Client: What is the target, and where is its site?

Consultant: It is a bacterial protein of the TfoX/Sxy family, possibly a single domain. The site spans several strands and neighbouring loops.

Client: Here is the target sequence: MNDLLAGLPALTHRRMFGAYGLYSAGRFFAIIDDGTLYLKADEALKEEFKEAGSIVFSYPMKDGEVATLNYWSLPEEALEDHELAKVWALKSIAIANPPKKR

And the starting binder, a nanobody: QVQLVESGGGVVQPGRSLRLSCAASGSVSRIDIIGWYRQAPGKQRELVASIYIWDDSINYADSVKGRFTISRDNSKNTMYLQMNSLKPEDTAVYYCYAVLPSPSGRPSEGADNYWGQGTQVTVSS

Predicted complex (target, then binder):
Amino acid sequence: MNDLLAGLPALTHRRMFGAYGLYSAGRFFAIIDDGTLYLKADEALKEEFKEAGSIVFSYPMKDGEVATLNYWSLPEEALEDHELAKVWALKSIAIANPPKKR
Amino acid sequence: QVQLVESGGGVVQPGRSLRLSCAASGSVSRIDIIGWYRQAPGKQRELVASIYIWDDSINYADSVKGRFTISRDNSKNTMYLQMNSLKPEDTAVYYCYAVLPSPSGRPSEGADNYWGQGTQVTVSS
């Protein structure tokens, strides 16, 4: 996972109990849950993820209800293609919220 | 184990404002999503607004964009919904809700959701 995203500016991570959040230069742009990388999207970017076959990050519940977030799995063709994975990650970083002030 | 208590509902005239509050207690540090749903009589429950805690991104239903504002005060574990320019169509029971990862902590293994008891908002002449 680290090798796949190598070269992103100021890449850091933070534990979110059982998952990890990823930051680039203080911008939260991704979630890693159970080995799957999910990238932040906006309305336009999610359509690109859908066309690439990505699945939306969600909290499945016992009655079939879900809470979804606009975070989408890294497309399968990018899983072993560092340059393509970086292209997707940079798109997510560009739309991510700016770093919070302390 | 999260408990959610809504307040601030009431009867108001069209065009007026109300502010709802949702006080959270219990395992509040485990909340990943907090927000508001509403349910009008004879209709399905619908999302109004939500906050993803980790990136502070906010999602609004199209029907309330520009009129409603969700916010939170972490020092009080309280979330607010400021409802401006209220319309009769906003009449509903408003529920605070929270989403927590399952006990394993992995979102992919499922999540628990918690609901408040609801507070009635009625917009009528």
């Amino acid at each position: 996972m680290n090798d796949l995203l190598a070269g992103l500016p100021a890449l850091t991570h933070r534990r979110m109990f059982g998952a990890y959040g990823l930051y680039s230069a203080g911008r939260f742009f991704a979630i890693i849950d159970d080995g799957t990388l999910y990238l932040k999207a906006d309305e336009a970017l999610k359509e690109e993820f859908k066309e690439a076959g990505s699945i939306v990050f969600s909290y499945p519940m016992k009655d079939g209800e879900v809470a979804t977030l606009n975070y989408w799995s890294l497309p399968e063709e990018a899983l072993e293609d560092h340059e393509l994975a970086k292209v997707w990650a940079l798109k997510s970083i560009a739309i991510a919220n700016p770093p919070k002030k302390r | 184990q999260v408990q959610l208590v809504e307040s601030g509902g009431g009867v108001v005239q069209p065009g007026r404002s109300l502010r709802l509050s949702c006080a959270a207690s219990g395992s509040v540090s485990r909340i990943d999503i907090i927000g508001w749903y509403r349910q009008a009589p004879g209709k399905q429950r619908e999302l109004v607004a939500s906050i993803y805690i980790w990136d502070d991104s906010i999602n609004y239903a199209d029907s309330v964009k520009g009129r409603f504002t969700i916010s939170r005060d972490n020092s009080k574990n309280t979330m607010y919904l400021q409802m401006n320019s209220l319309k009769p169509e906003d009449t509903a029971v408003y529920y605070c809700y929270a989403v927590l990862p399952s006990p394993s902590g992995r979102p992919s293994e499922g999540a628990d959701n918690y609901w408040g008891q609801g507070t009635q908002v009625t917009v009528s002449s």

Consultant: Numbering runs sequentially along each chain, with no antibody scheme. All structures and outcomes here are computed, so real binding may differ. The starting design is our baseline, and it has no reliable pose on the target.

Client: Could D32Y, at a CDR1 aspartate with no known contacts, cost the binder some grip?

Consultant: Yes, the predicted grip loosens. This candidate has no reliable pose either, so contacts cannot explain why.

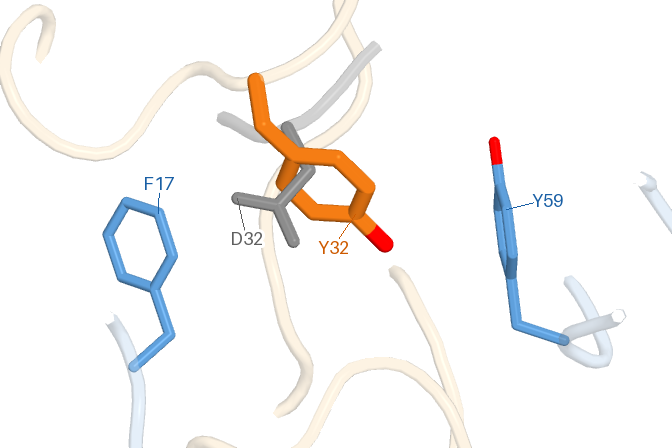
Binder substitution D32Y near target F17 and Y59, with the old side chain gray, the new one orange and target residues blue. Only one of the repeated predictions is pictured each time, with dashes for its possible hydrogen bonds; a bond that most other predictions lack is treated as absent in the text.

Client: Is W54D/R106N, changing unplaced residues in CDR2 and CDR3, likely to strengthen binding?

Consultant: No, it probably weakens it. Two large side chains give way to small polar ones, but the pose remains too uncertain to blame either.

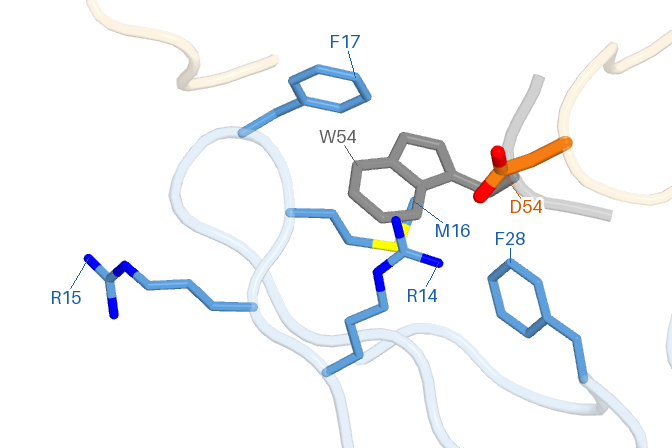
W54D with target R14, R15, M16, F17 and F28.

Client: Y52 in CDR2 and P107 in CDR3 also lack defined partners. Would Y52W/P107I be worth keeping?

Consultant: Not especially; predicted binding barely changes, and the baseline stays. A pose does emerge, with W52 against target M16, I31, Y59, L69 and Y71, and I107 against F57 and Y59. These hydrophobic pairings look reasonable but bring no clear gain.

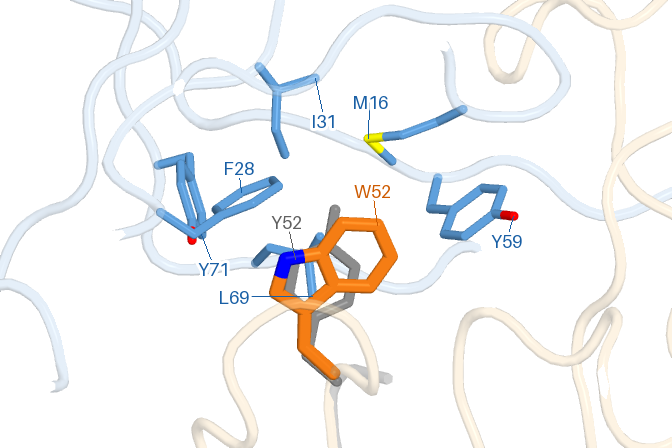
Y52W with target M16, F28, I31, Y59, L69 and Y71.

Client: D55 in CDR2 and S108 in CDR3 have no established contacts. True or false: D55E/S108D and the baseline bind about equally?

Consultant: False; the candidate is predicted to bind worse. It lengthens one acid and adds another, with no dependable pose to show which matters.

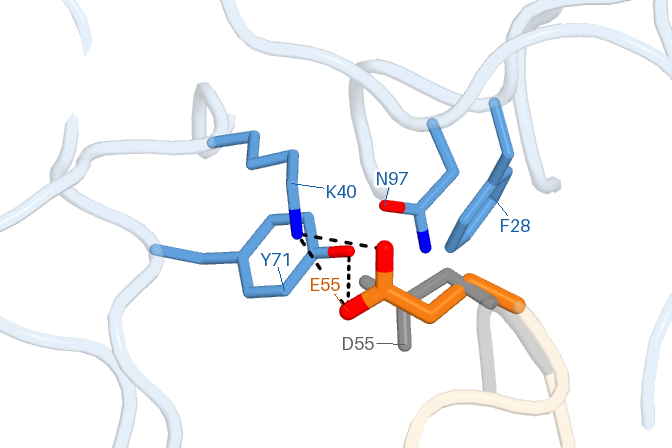
D55E with target F28, K40, Y71 and N97.

Client: Might S29T, at an unplaced CDR1 serine, loosen the hold?

Consultant: Yes, the modelled hold loosens. Only a methyl group is added, and the uncertain placement offers no explanation.

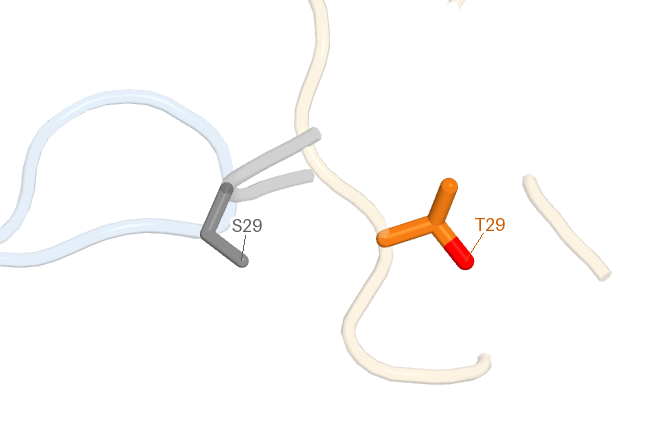
S29T, with the old binder laid onto the new pose and no target residue near enough to draw.

Client: Is Y52D/W54F, at those CDR2 aromatics with no settled partners, likely to help?

Consultant: No, it probably weakens binding. Losing aromatic surface could be costly, but without a credible pose that is a guess.

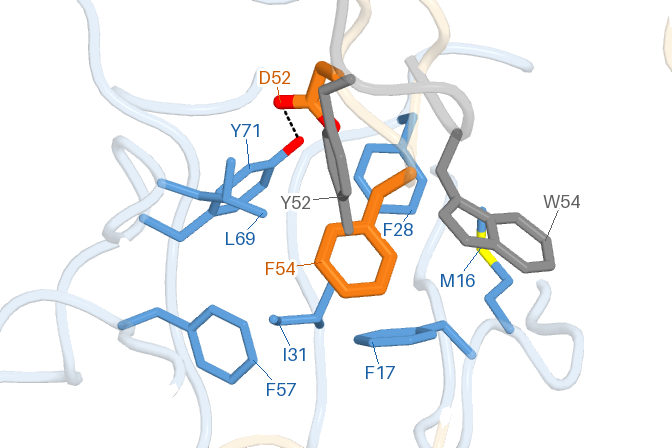
Y52D/W54F with target M16, F17, F28, I31, F57, L69 and Y71.

Client: Y52 still has no assigned contacts. Would Y52W alone be worth adopting?

Consultant: Not especially; expected binding is much the same, so we keep the baseline. No reliable pose forms, suggesting that the earlier one needed P107I too.

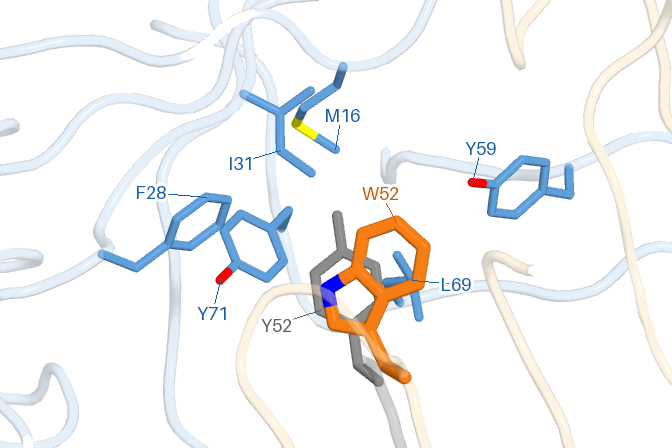
Y52W with target M16, F28, I31, Y59, L69 and Y71.

Client: Suppose I claim that D55W/G110M, at unplaced CDR2 and CDR3 positions, matches the baseline. True or false?

Consultant: False; predicted binding is worse. Both positions gain hydrophobic bulk, but the binder finds no settled position, leaving the cause open.

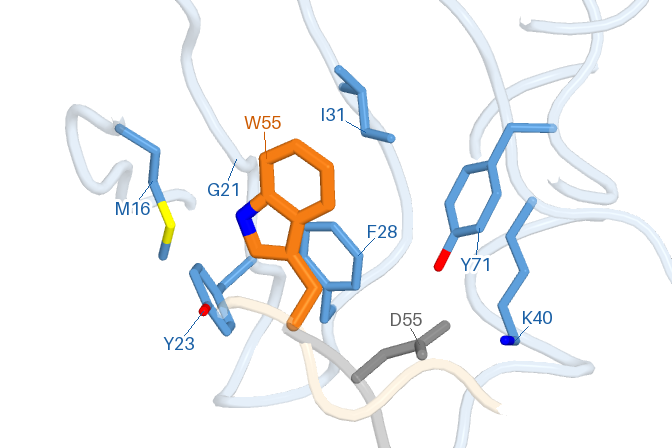
D55W with target M16, G21, Y23, F28, I31, K40 and Y71.

Client: Could R106Y/N113R, at CDR3 residues with no known partners, cost some grip?

Consultant: No, the predicted grip tightens, and this becomes the baseline. The binder now has a defined pose: Y106 lies against target G18, D33 and D34, while R113 rests on M61 and forms a salt bridge with D63. A broad ring and a complementary charge plausibly anchor the loop, though their shares cannot be separated.

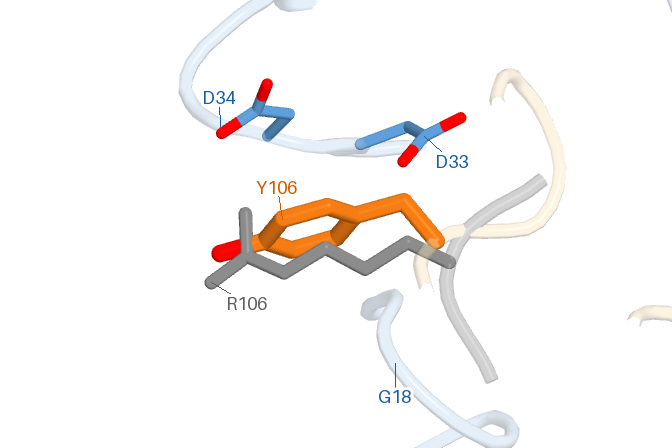
R106Y with target G18, D33 and D34.

Client: In CDR2, D56 only grazes target N97 and K100. Is D56R likely to strengthen binding?

Consultant: Yes, likely, and it is carried forward. R56 hydrogen-bonds to the backbone of target P98 and lies along K100. Arginine's reach probably brings that backbone within range. Binder R72 also stops crowding the like-charged K100, which may help.

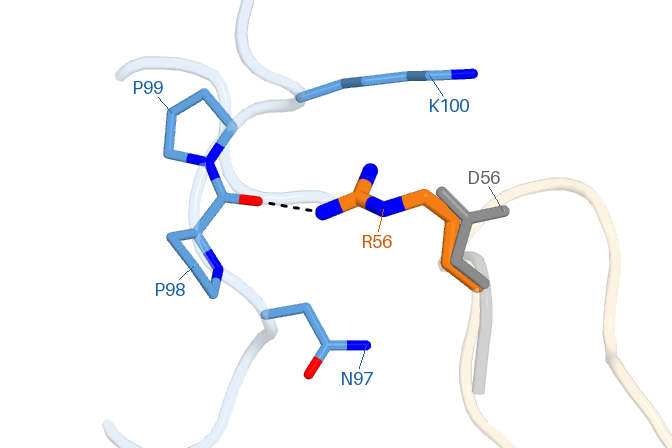
D56R with target N97, P98, P99 and K100.

Client: In CDR3, G105 brushes target F17 and G18, while R113 touches M61 and now pairs with both D63 and E65. Would G105T/R113F be worth keeping?

Consultant: No, predicted binding declines. F113 keeps M61 but cannot form salt bridges, and T105 makes no lasting contact. Binder D32 and I33 lose target Y59, though new contacts appear with F17, L69 and N70. The lost charge pairing is a plausible cause, but replacing the flexible glycine may also matter.

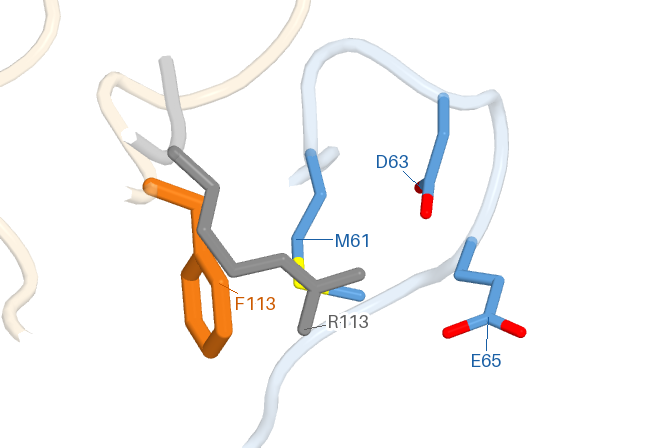
R113F with target M61, D63 and E65.

Client: Binder D32 touches and hydrogen-bonds to target Y59, and Y106 covers G18, D33 and D34. True or false: D32V/Y106S binds about as well as the baseline?

Consultant: False; it is expected to bind worse. V32 has no stable partner, and binder V99 loses Y59 too. S106 keeps G18 and hydrogen-bonds to D33 but no longer reaches D34. Reduced coverage at either position could be responsible.

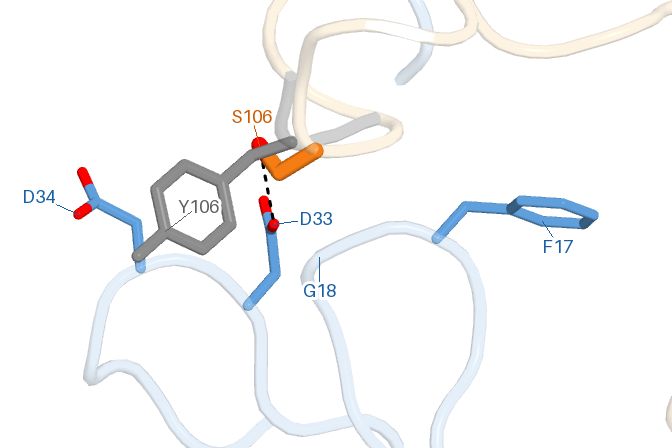
Y106S with target F17, G18, D33 and D34.

Client: Binder D55 sits against target F28 and Y71, forms a salt bridge with K40, and hydrogen-bonds to Y71 and, through its backbone, to N97. G105 skims F17 and G18. Could D55N/G105Y cost some grip?

Consultant: Yes, the predicted grip loosens sharply, and the pose becomes unreliable. Asparagine keeps aspartate's approximate shape without the charge that attracts K40, while tyrosine may crowd the CDR3 loop. Either could explain it.

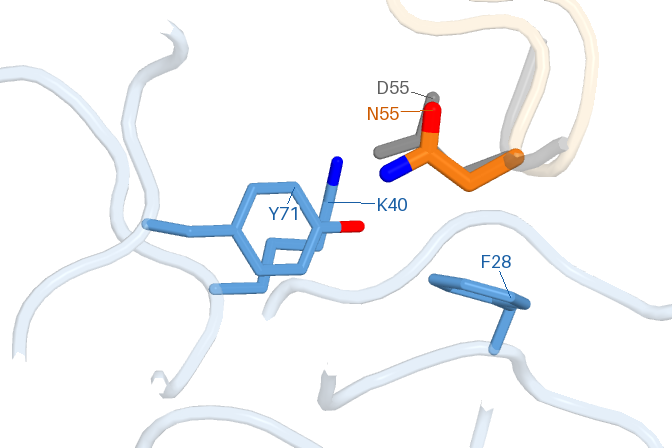
D55N with target F28, K40 and Y71, the variant laid onto the earlier design's pose.

Client: Y106 rests on target G18, D33 and D34, and D112 in CDR3 touches and forms a salt bridge with K62. Is Y106T/D112W likely to strengthen binding?

Consultant: No, it probably weakens it. T106 retains only G18, and W112 touches K62 without the charge pairing. Binder I33 and P107 also lose target Y59 and A19, respectively. As with serine, a small residue at 106 may cover too little, though neither is tested alone.

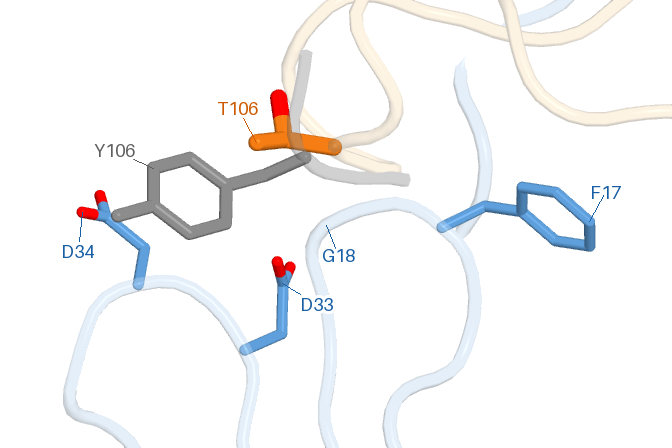
Y106T with target F17, G18, D33 and D34.

Client: D32 has its contact and hydrogen bond with target Y59, and Y52 lies against F28, I31, L69 and Y71. Would D32F/Y52F be worth adopting?

Consultant: Yes, predicted binding improves greatly, making this the baseline. F32 rests on Y59 without the hydrogen bond, and F52 keeps I31, L69 and Y71. Binder W54 gains I31, and G105 forms a backbone hydrogen bond with G18, although V99 and P107 lose some contacts.

Shedding polar groups probably suits this hydrophobic face, but neither substitution can take sole credit. A ring at 32 is no guarantee either, since D32Y fares worse in the starting design, perhaps because of its hydroxyl or the different background.

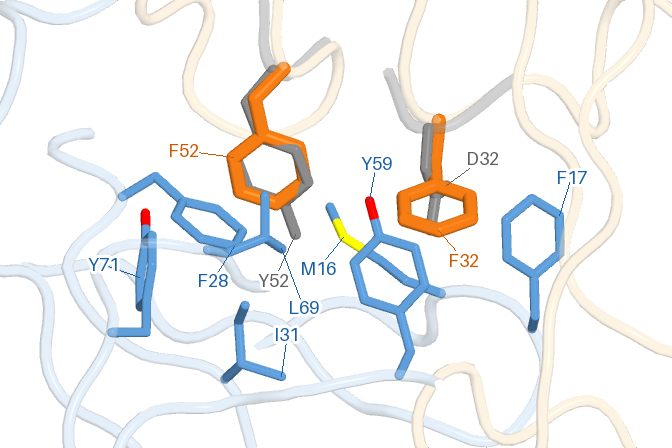
D32F/Y52F with target M16, F17, F28, I31, Y59, L69 and Y71.

Client: D55 engages target F28, K40, Y71 and N97. In CDR3, A111 touches Y59 and makes backbone hydrogen bonds with P60 and K62. True or false: D55G/A111F and the baseline bind about equally?

Consultant: False; the candidate is predicted to bind far worse. G55 keeps only the backbone bond to N97, while F111 preserves alanine's contacts and adds M61. Despite some gains elsewhere, binder W54 loses I31, and Y106 loses D33 and D34. The missing aspartate is the likelier cause, though the bulkier F111 may shift CDR3.

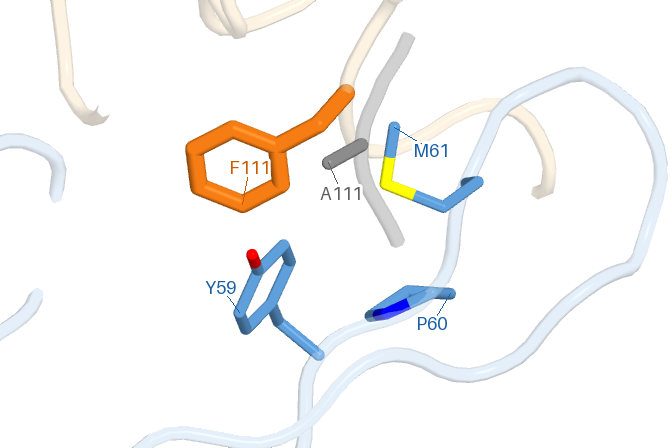
A111F with target Y59, P60 and M61.

Client: D55 has those same partners, and V99 in CDR3 touches target M61. Could D55V/V99Y cost some grip?

Consultant: Yes, the modelled grip loosens greatly, and no trustworthy pose remains. Valine cannot pair with K40 or make the side-chain hydrogen bond to Y71, and tyrosine may be too large at 99.

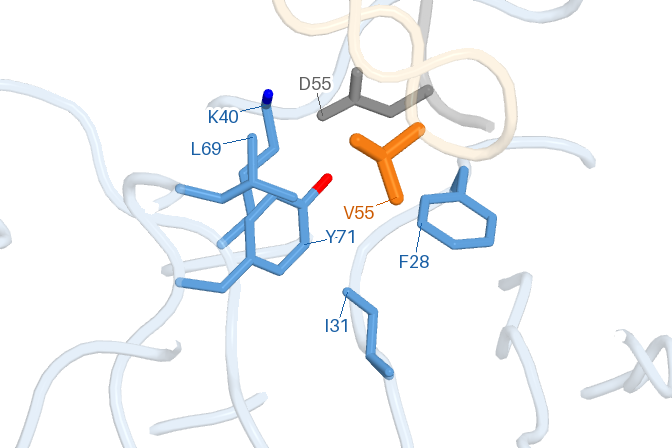
D55V with target F28, I31, K40, L69 and Y71.

Client: Which design comes out best overall?

Consultant: The one carrying D32F/Y52F/D56R/R106Y/N113R. It has a confidently modelled interface and is predicted to bind far better than the start.

Its sequence is: QVQLVESGGGVVQPGRSLRLSCAASGSVSRIFIIGWYRQAPGKQRELVASIFIWDRSINYADSVKGRFTISRDNSKNTMYLQMNSLKPEDTAVYYCYAVLPSPSGYPSEGADRYWGQGTQVTVSS

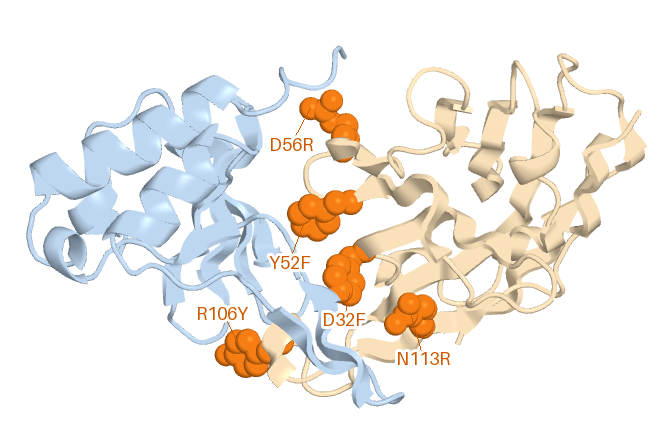
The final complex, with the target pale blue, the binder pale orange and side chains that differ from the start as orange spheres.

Client: What does this target want from a binder?

Consultant: The predictions favor aromatic side chains on its hydrophobic face: binder F32 on target Y59, F52 on I31, L69 and Y71, and W54 on M16, F17, F28 and I31. Beside them, they favor aspartate at 55, paired with K40 and Y71. Every candidate replacing it fares worse, although each carries a second substitution. Arginine at 56, reaching the P98 backbone, is the only gain shown by a lone change.

In CDR3, they favor tyrosine at 106 across target G18, D33 and D34, and arginine at 113 facing D63 and E65. Binder G105 and A111 add backbone hydrogen bonds, and D112 lies against K62.

On the evidence of paired substitutions, they argue against shrinking 106, enlarging 105, or removing the charge at 55, 112 or 113. Extra hydrophobic bulk is no general remedy: it appears to pay only where it fits and leaves those charge pairs intact.